The target is the rosid homolog of transcription elongation factor SPT4. Its binding site consists of an exposed β-strand, flanked by an N-terminal loop and the start of a helix.

Target sequence: MASAPAQIPTSFGHELRACLRCRLVKTYDQFRESGCENCPFFKMDEDHERVVECTTPNFNGIISVMDPARSWAARWLRIGRFVPGCYTLAVSEALPEDLQNLCEEERVQYAPPKRV

Starting 65-residue minibinder: EIERITADEAIRRYGKRNRHLAKVLKRAQRRGLKATVAHEPDPEYNDVWVYVIVMGRLWIFEVPQ

All structures and effects described here are computed, with each effect reflecting the rating of a predicted interface rather than a measurement. Each mutant is built on and compared with the reference, the best design so far, and its mutations carry forward only if it becomes the new reference. Residues belong to the binder unless labelled as the target's.

## Mutant 1: p.Arg17Lys/p.Phe61Ser

Arg17 in helix 1 has no stable target contact, while Phe61 in strand 3 rests against target Ser64. Predicted binding is greatly reduced. No reliable pose emerges, possibly because the aromatic ring supported the strand, although the two mutations are not separated.

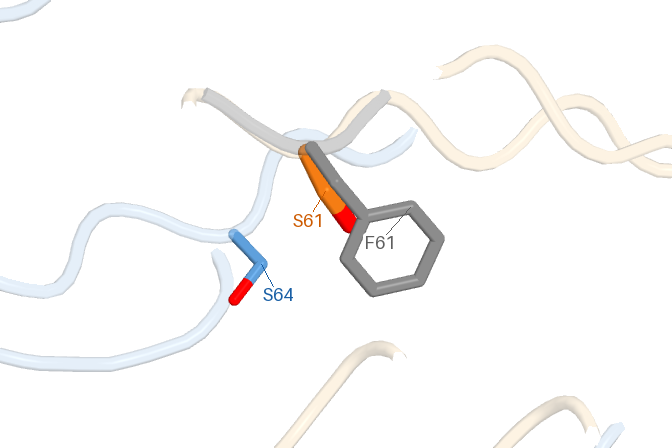
Close-up of p.Phe61Ser with target Ser64, showing the old side chain in gray, the new in orange and the target in blue. Only one of the repeated predictions is pictured each time, with dashes for its possible hydrogen bonds; only those that persist from model to model count as bonds in the text.

## Mutant 2: p.Arg57Met/p.Glu62Asn

In strand 3, Arg57 contacts target Phe59 and Glu62 hydrogen-bonds to target Ser71. The pair sharply reduces predicted binding. The binder cannot be placed with confidence, and either lost charge could contribute.

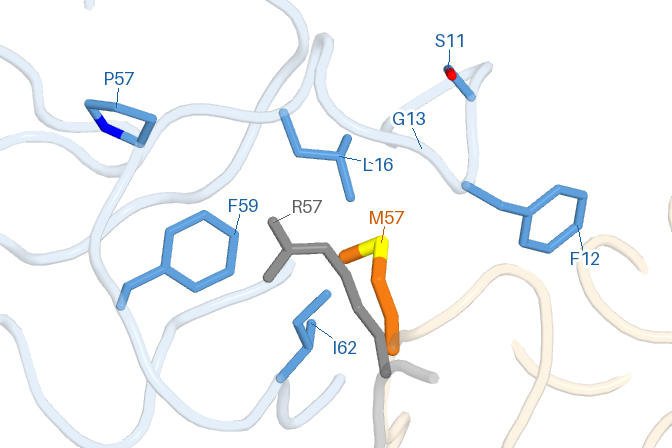
p.Arg57Met, overlaid on the reference pose, near target Leu16, Phe59 and Ile62.

## Mutant 3: p.His20Met/p.Glu62Met

His20 in helix 2 touches target Ile8 and hydrogen-bonds to target Ser64, as Glu62 does to target Ser71. Predicted binding is severely reduced. The pose is uncertain, plausibly because methionine replaces neither hydrogen bond.

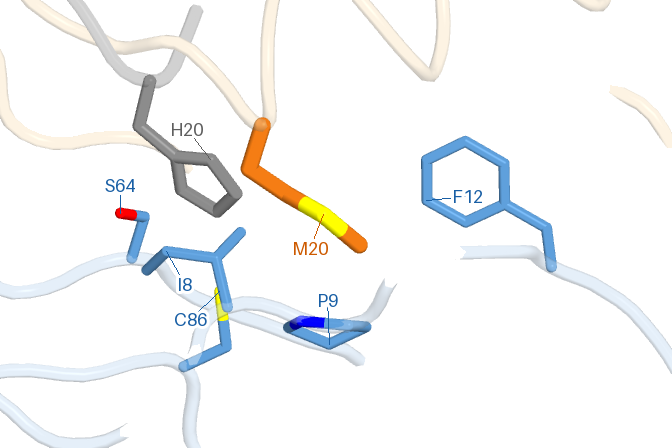
p.His20Met with target Ile8 and Ser64.

## Mutant 4: p.Arg19Ile/p.Arg57Ala

Arg19 in helix 2 grazes target Met66, and Arg57 lies against target Phe59. Predicted binding is essentially unchanged. Ile19 remains peripheral, Ala57 loses contact, and Arg31 gains a hydrogen bond to target Ser11. Arg57 seems dispensable here, which points toward Glu62 in mutant 2.

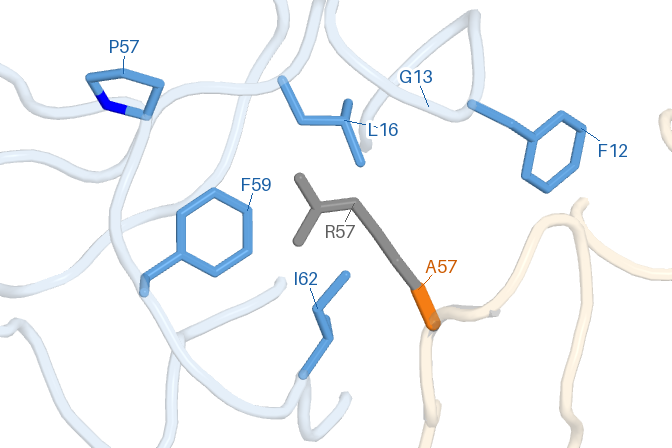
p.Arg57Ala with target Leu16, Phe59 and Ile62.

## Mutant 5: p.Glu62Ser

Only Glu62, the partner of target Ser71, changes. The reduction in predicted binding is large. No dependable pose results, suggesting that a short, neutral side chain cannot substitute for glutamate.

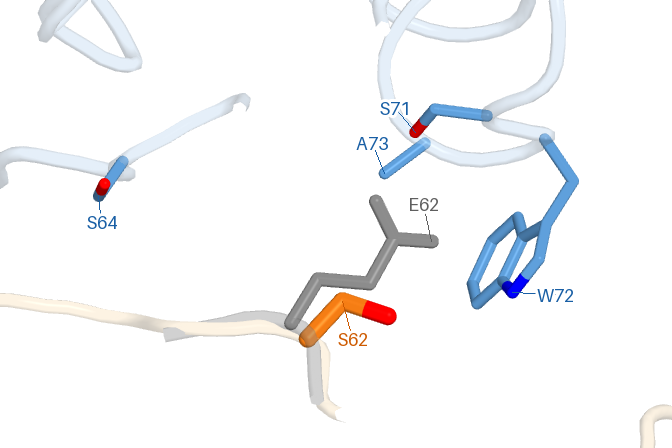
p.Glu62Ser, overlaid on the reference pose, near target Ser71.

## Mutant 6: p.Tyr45His

Loop residue Tyr45 makes no persistent target contact. Predicted binding is improved, and this mutant becomes the reference. His45 packs against target Trp72, Asp47 gains a hydrogen bond to that tryptophan, and Arg57 reaches target Leu16. The smaller ring may let the loop settle beside the indole.

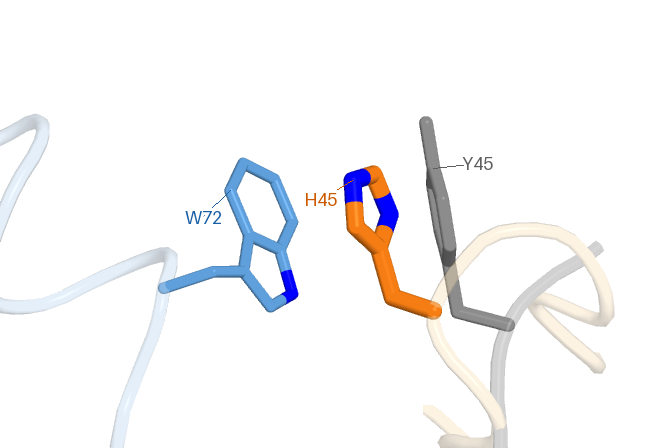
p.Tyr45His with target Trp72.

## Mutant 7: p.Arg19Lys/p.Ile60Trp

Arg19 now contacts target Met66. Ile60 in strand 3 touches target Ile63 and forms backbone hydrogen bonds with target Ile62 and Ser64. Predicted binding is strongly reduced. Placement becomes unreliable; tryptophan may crowd the paired strands, though its effect is not isolated.

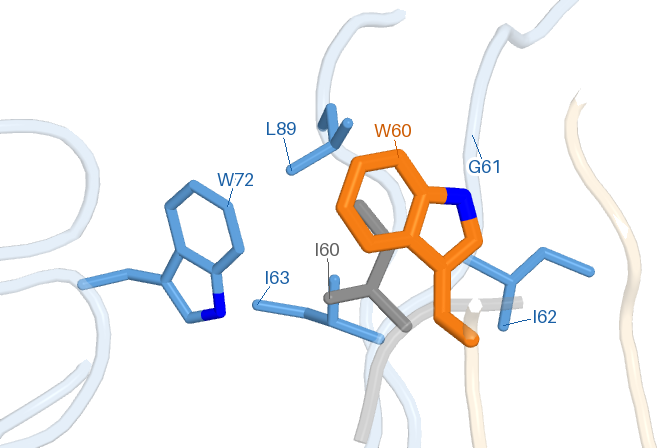
p.Ile60Trp with target Ile62, Ile63 and Leu89.

## Mutant 8: p.Leu58Phe/p.Glu62Ala

Leu58 in strand 3 pairs through its backbone with target Ile62, and Glu62 bonds to target Ser71. Together the mutations greatly reduce predicted binding. The complex is poorly defined, and given mutant 5, losing glutamate could suffice to explain this.

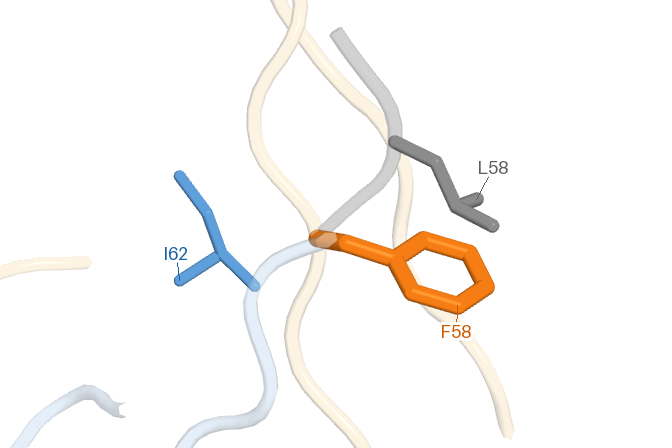
p.Leu58Phe, overlaid on the reference pose, beside target Ile62.

## Mutant 9: p.Lys23Ile/p.Val24Ile

In helix 2, Lys23 lacks a stable contact and Val24 touches target Phe12. Predicted binding improves, so both mutations enter the reference. Ile24 spans target Ile8 and Phe12, while Ile23 brushes target Ile8. Fuller hydrophobic packing is the likely benefit.

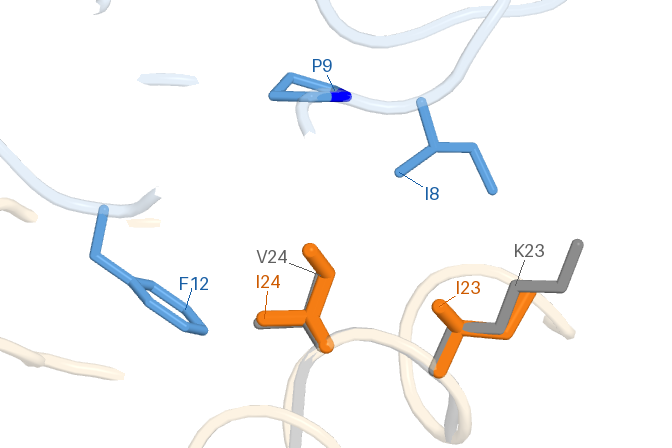
p.Lys23Ile/p.Val24Ile with target Ile8, Pro9 and Phe12.

## Mutant 10: p.His45Arg/p.Met55Val

His45 contacts target Trp72, and loop residue Met55 covers target Phe12 and Gly13. Predicted binding is reduced. Arg45 retains its partner, but Val55 reaches only target Phe12. The hydrogen bonds from Asn18 to target Ser64 and Asp47 to target Trp72 disappear, as does Trp49 packing against target Ile63. Either loop may fit less closely.

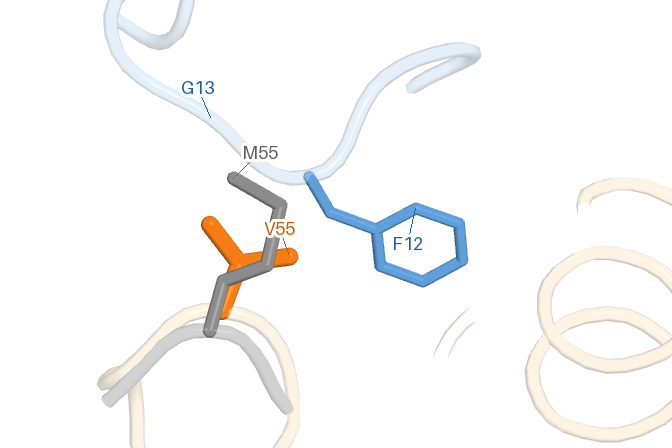
p.Met55Val with target Phe12 and Gly13.

## Mutant 11: p.Arg27Trp/p.Val54Phe

Arg27 in helix 2 bonds to the backbone of target Pro9 and touches target Thr10 and Phe12. Val54 in strand 2 also meets that phenylalanine. The mutations reduce predicted binding. Both new rings contact target Phe12, but Ala28 no longer does, Ile24 leaves target Ile8, and Arg31 loses its bond to target Thr10, consistent with overcrowding.

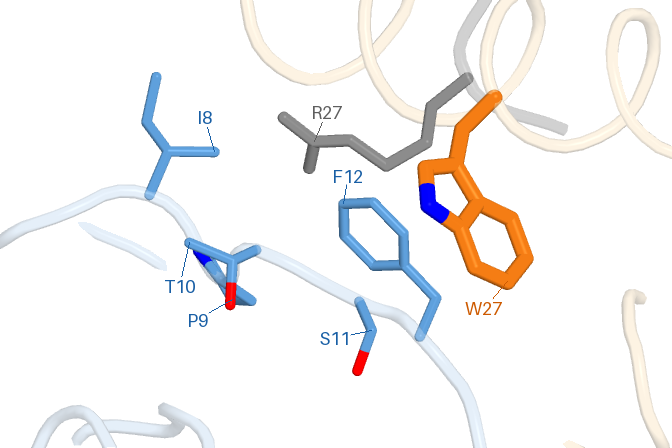
p.Arg27Trp with target Ile8 through Phe12.

## Mutant 12: p.Tyr51Phe

Tyr51 in strand 2 has no lasting target contact. Predicted binding stays about the same. Phe51 makes none either, so the hydroxyl appears unimportant.

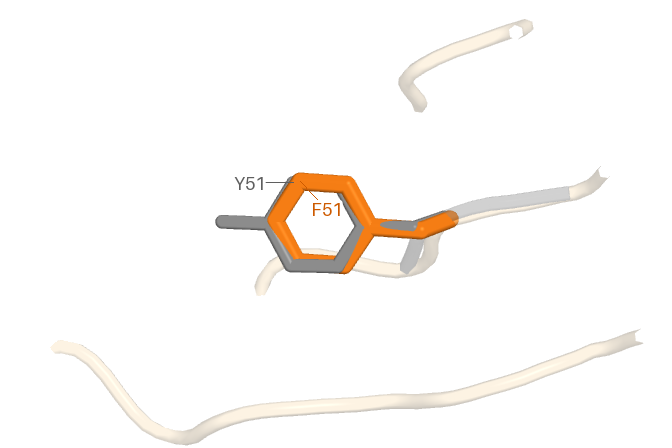
p.Tyr51Phe, with no target residue near enough to draw.

## Mutant 13: p.Glu62Asp

Glu62, bonded to target Ser71, is shortened by one methylene. Predicted binding is reduced. Asp62 has no stable contact, and Asn18 loses its bond to target Ser64. The penalty is milder than with neutral replacements, suggesting that both charge and reach matter, although the reference has since changed.

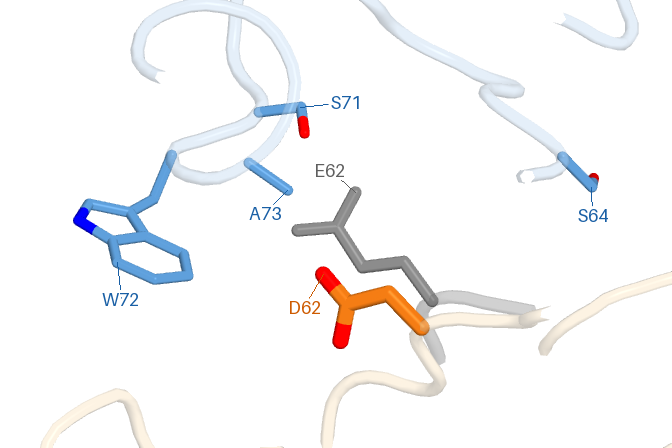
p.Glu62Asp with target Ser64 and Ser71.

## Mutant 14: p.Trp49Leu/p.Arg57Tyr

Trp49 in strand 2 bridges target Ile63, Trp72 and Ala73, while Arg57 contacts target Leu16, Phe59 and Ile62. The result is reduced predicted binding. Tyr57 adds contacts with target Phe12 and Gly13, including a hydrogen bond, but Leu49 disengages. Losing the broad indole probably outweighs those gains.

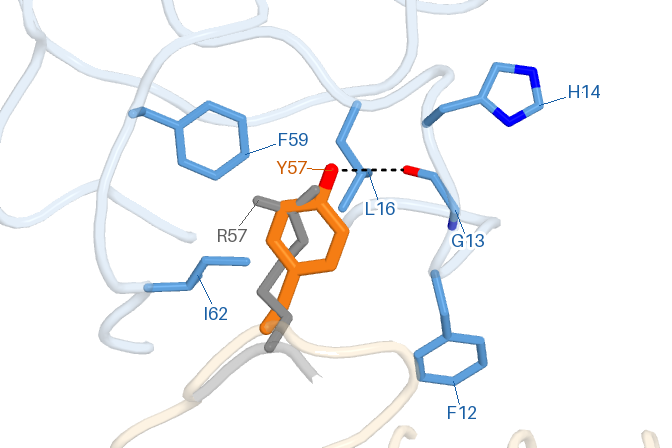
p.Arg57Tyr with target Phe12, Gly13, Leu16 and Phe59.

## Mutant 15: p.His45Asp

His45 lies against target Trp72. Aspartate reduces predicted binding. It fails to engage that tryptophan, and Asp47 and Trp49 also lose it, suggesting that histidine organizes this patch.

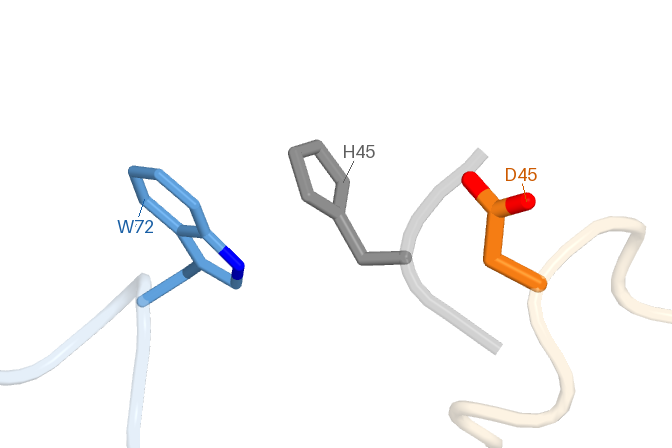
p.His45Asp with target Trp72.

## Mutant 16: p.Val54Ala/p.Arg57Val

Val54 touches target Phe12, and Arg57 extends across target Leu16, Phe59 and Ile62. Predicted binding is reduced. Ala54 scarcely reaches its partner, and Val57 keeps only target Ile62. Since mutant 4 tolerates alanine at 57, thinner packing at 54 may matter more.

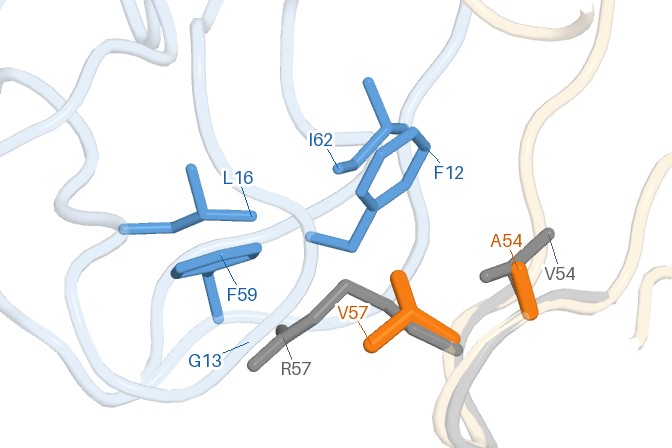
p.Val54Ala/p.Arg57Val with target Phe12, Leu16, Phe59 and Ile62.

## Mutant 17: p.Glu1Ser/p.Arg27Met

Terminal Glu1 has no stable contact, whereas Arg27 engages target Pro9, Thr10 and Phe12. Predicted binding is improved, making this the reference. Ser1 stays uninvolved; Met27 gives up the backbone hydrogen bond but lies along target Thr10, Ser11 and Phe12. Its flexible, nonpolar chain plausibly suits this loop, though a contribution from Ser1 is not excluded.

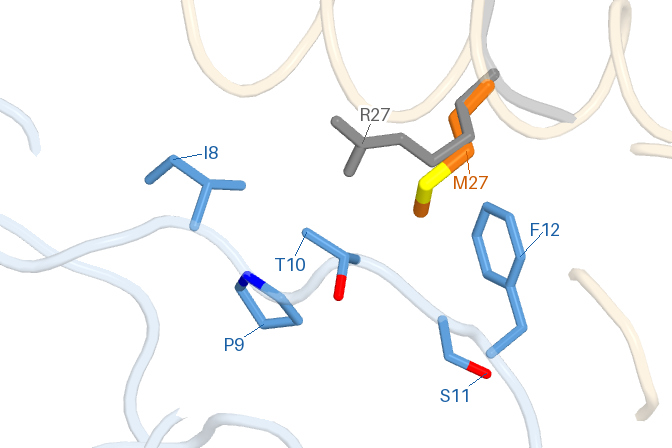
p.Arg27Met with target Thr10, Ser11 and Phe12.

## Mutant 18: p.Ile24Leu/p.Ile60Leu

Ile24 contacts target Ile8 and Phe12, and Ile60 pairs with the target strand beside its Ile63. There is no appreciable change in predicted binding. Leu60 preserves those interactions, while Leu24 loses target Ile8 and Arg57 loses target Ile62. Similarly sized aliphatic residues appear acceptable.

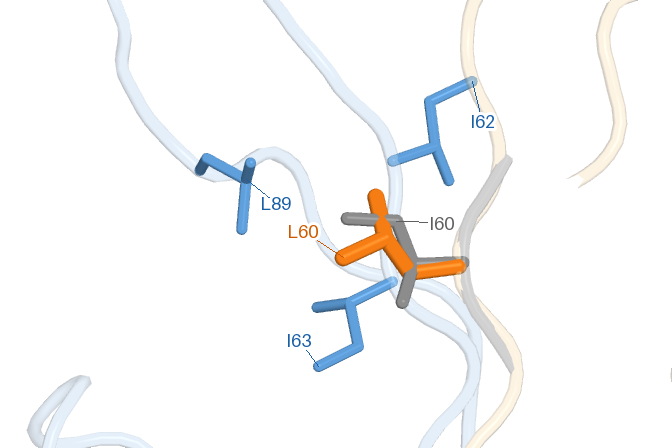
p.Ile60Leu with target Ile62, Ile63 and Leu89.

## Mutant 19: p.Met27Asn/p.Trp49Ile

Met27 covers target Thr10 through Phe12, and Trp49 meets target Ile63, Trp72 and Ala73. Predicted binding is reduced. Asn27 retains only target Phe12, and Ile49 just skims target Trp72. Both smaller side chains probably bury less surface.

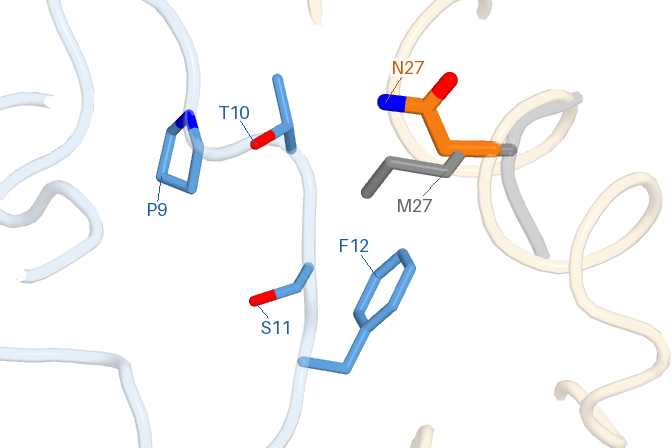
p.Met27Asn with target Pro9 through Phe12.

## Overall result

Mutant 17 ranks highest, carrying p.Glu1Ser/p.Lys23Ile/p.Val24Ile/p.Arg27Met/p.Tyr45His. Its interface is confidently modelled, and predicted binding is greatly improved over the start.

Final sequence: SIERITADEAIRRYGKRNRHLAIILKMAQRRGLKATVAHEPDPEHNDVWVYVIVMGRLWIFEVPQ

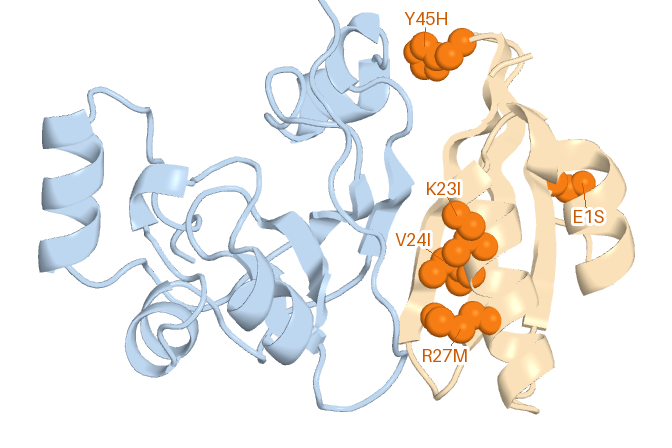
The final complex, with the target pale blue, the binder pale orange and side chains differing from the start as orange spheres.

The predictions favor a binder strand whose backbone at positions 58 and 60 pairs with target Ile62 and Ser64, with isoleucine or leucine at 60 and glutamate at 62 to reach target Ser71. His20 and Phe61, both against target Ser64, seem worth retaining, though each is tested only in a double mutant.

Around target Phe12, they favor medium-sized nonpolar residues: Ile24, Met27, Val54 and Met55. Around target Trp72, they favor histidine at 45, a hydrogen bond from Asp47 and the large ring of Trp49.

The clearest changes to avoid are shortening or neutralizing Glu62 and placing aspartate at 45. Double mutants also argue against tryptophan at 60, bulky aromatics together at 27 and 54, and smaller aliphatic residues at 49.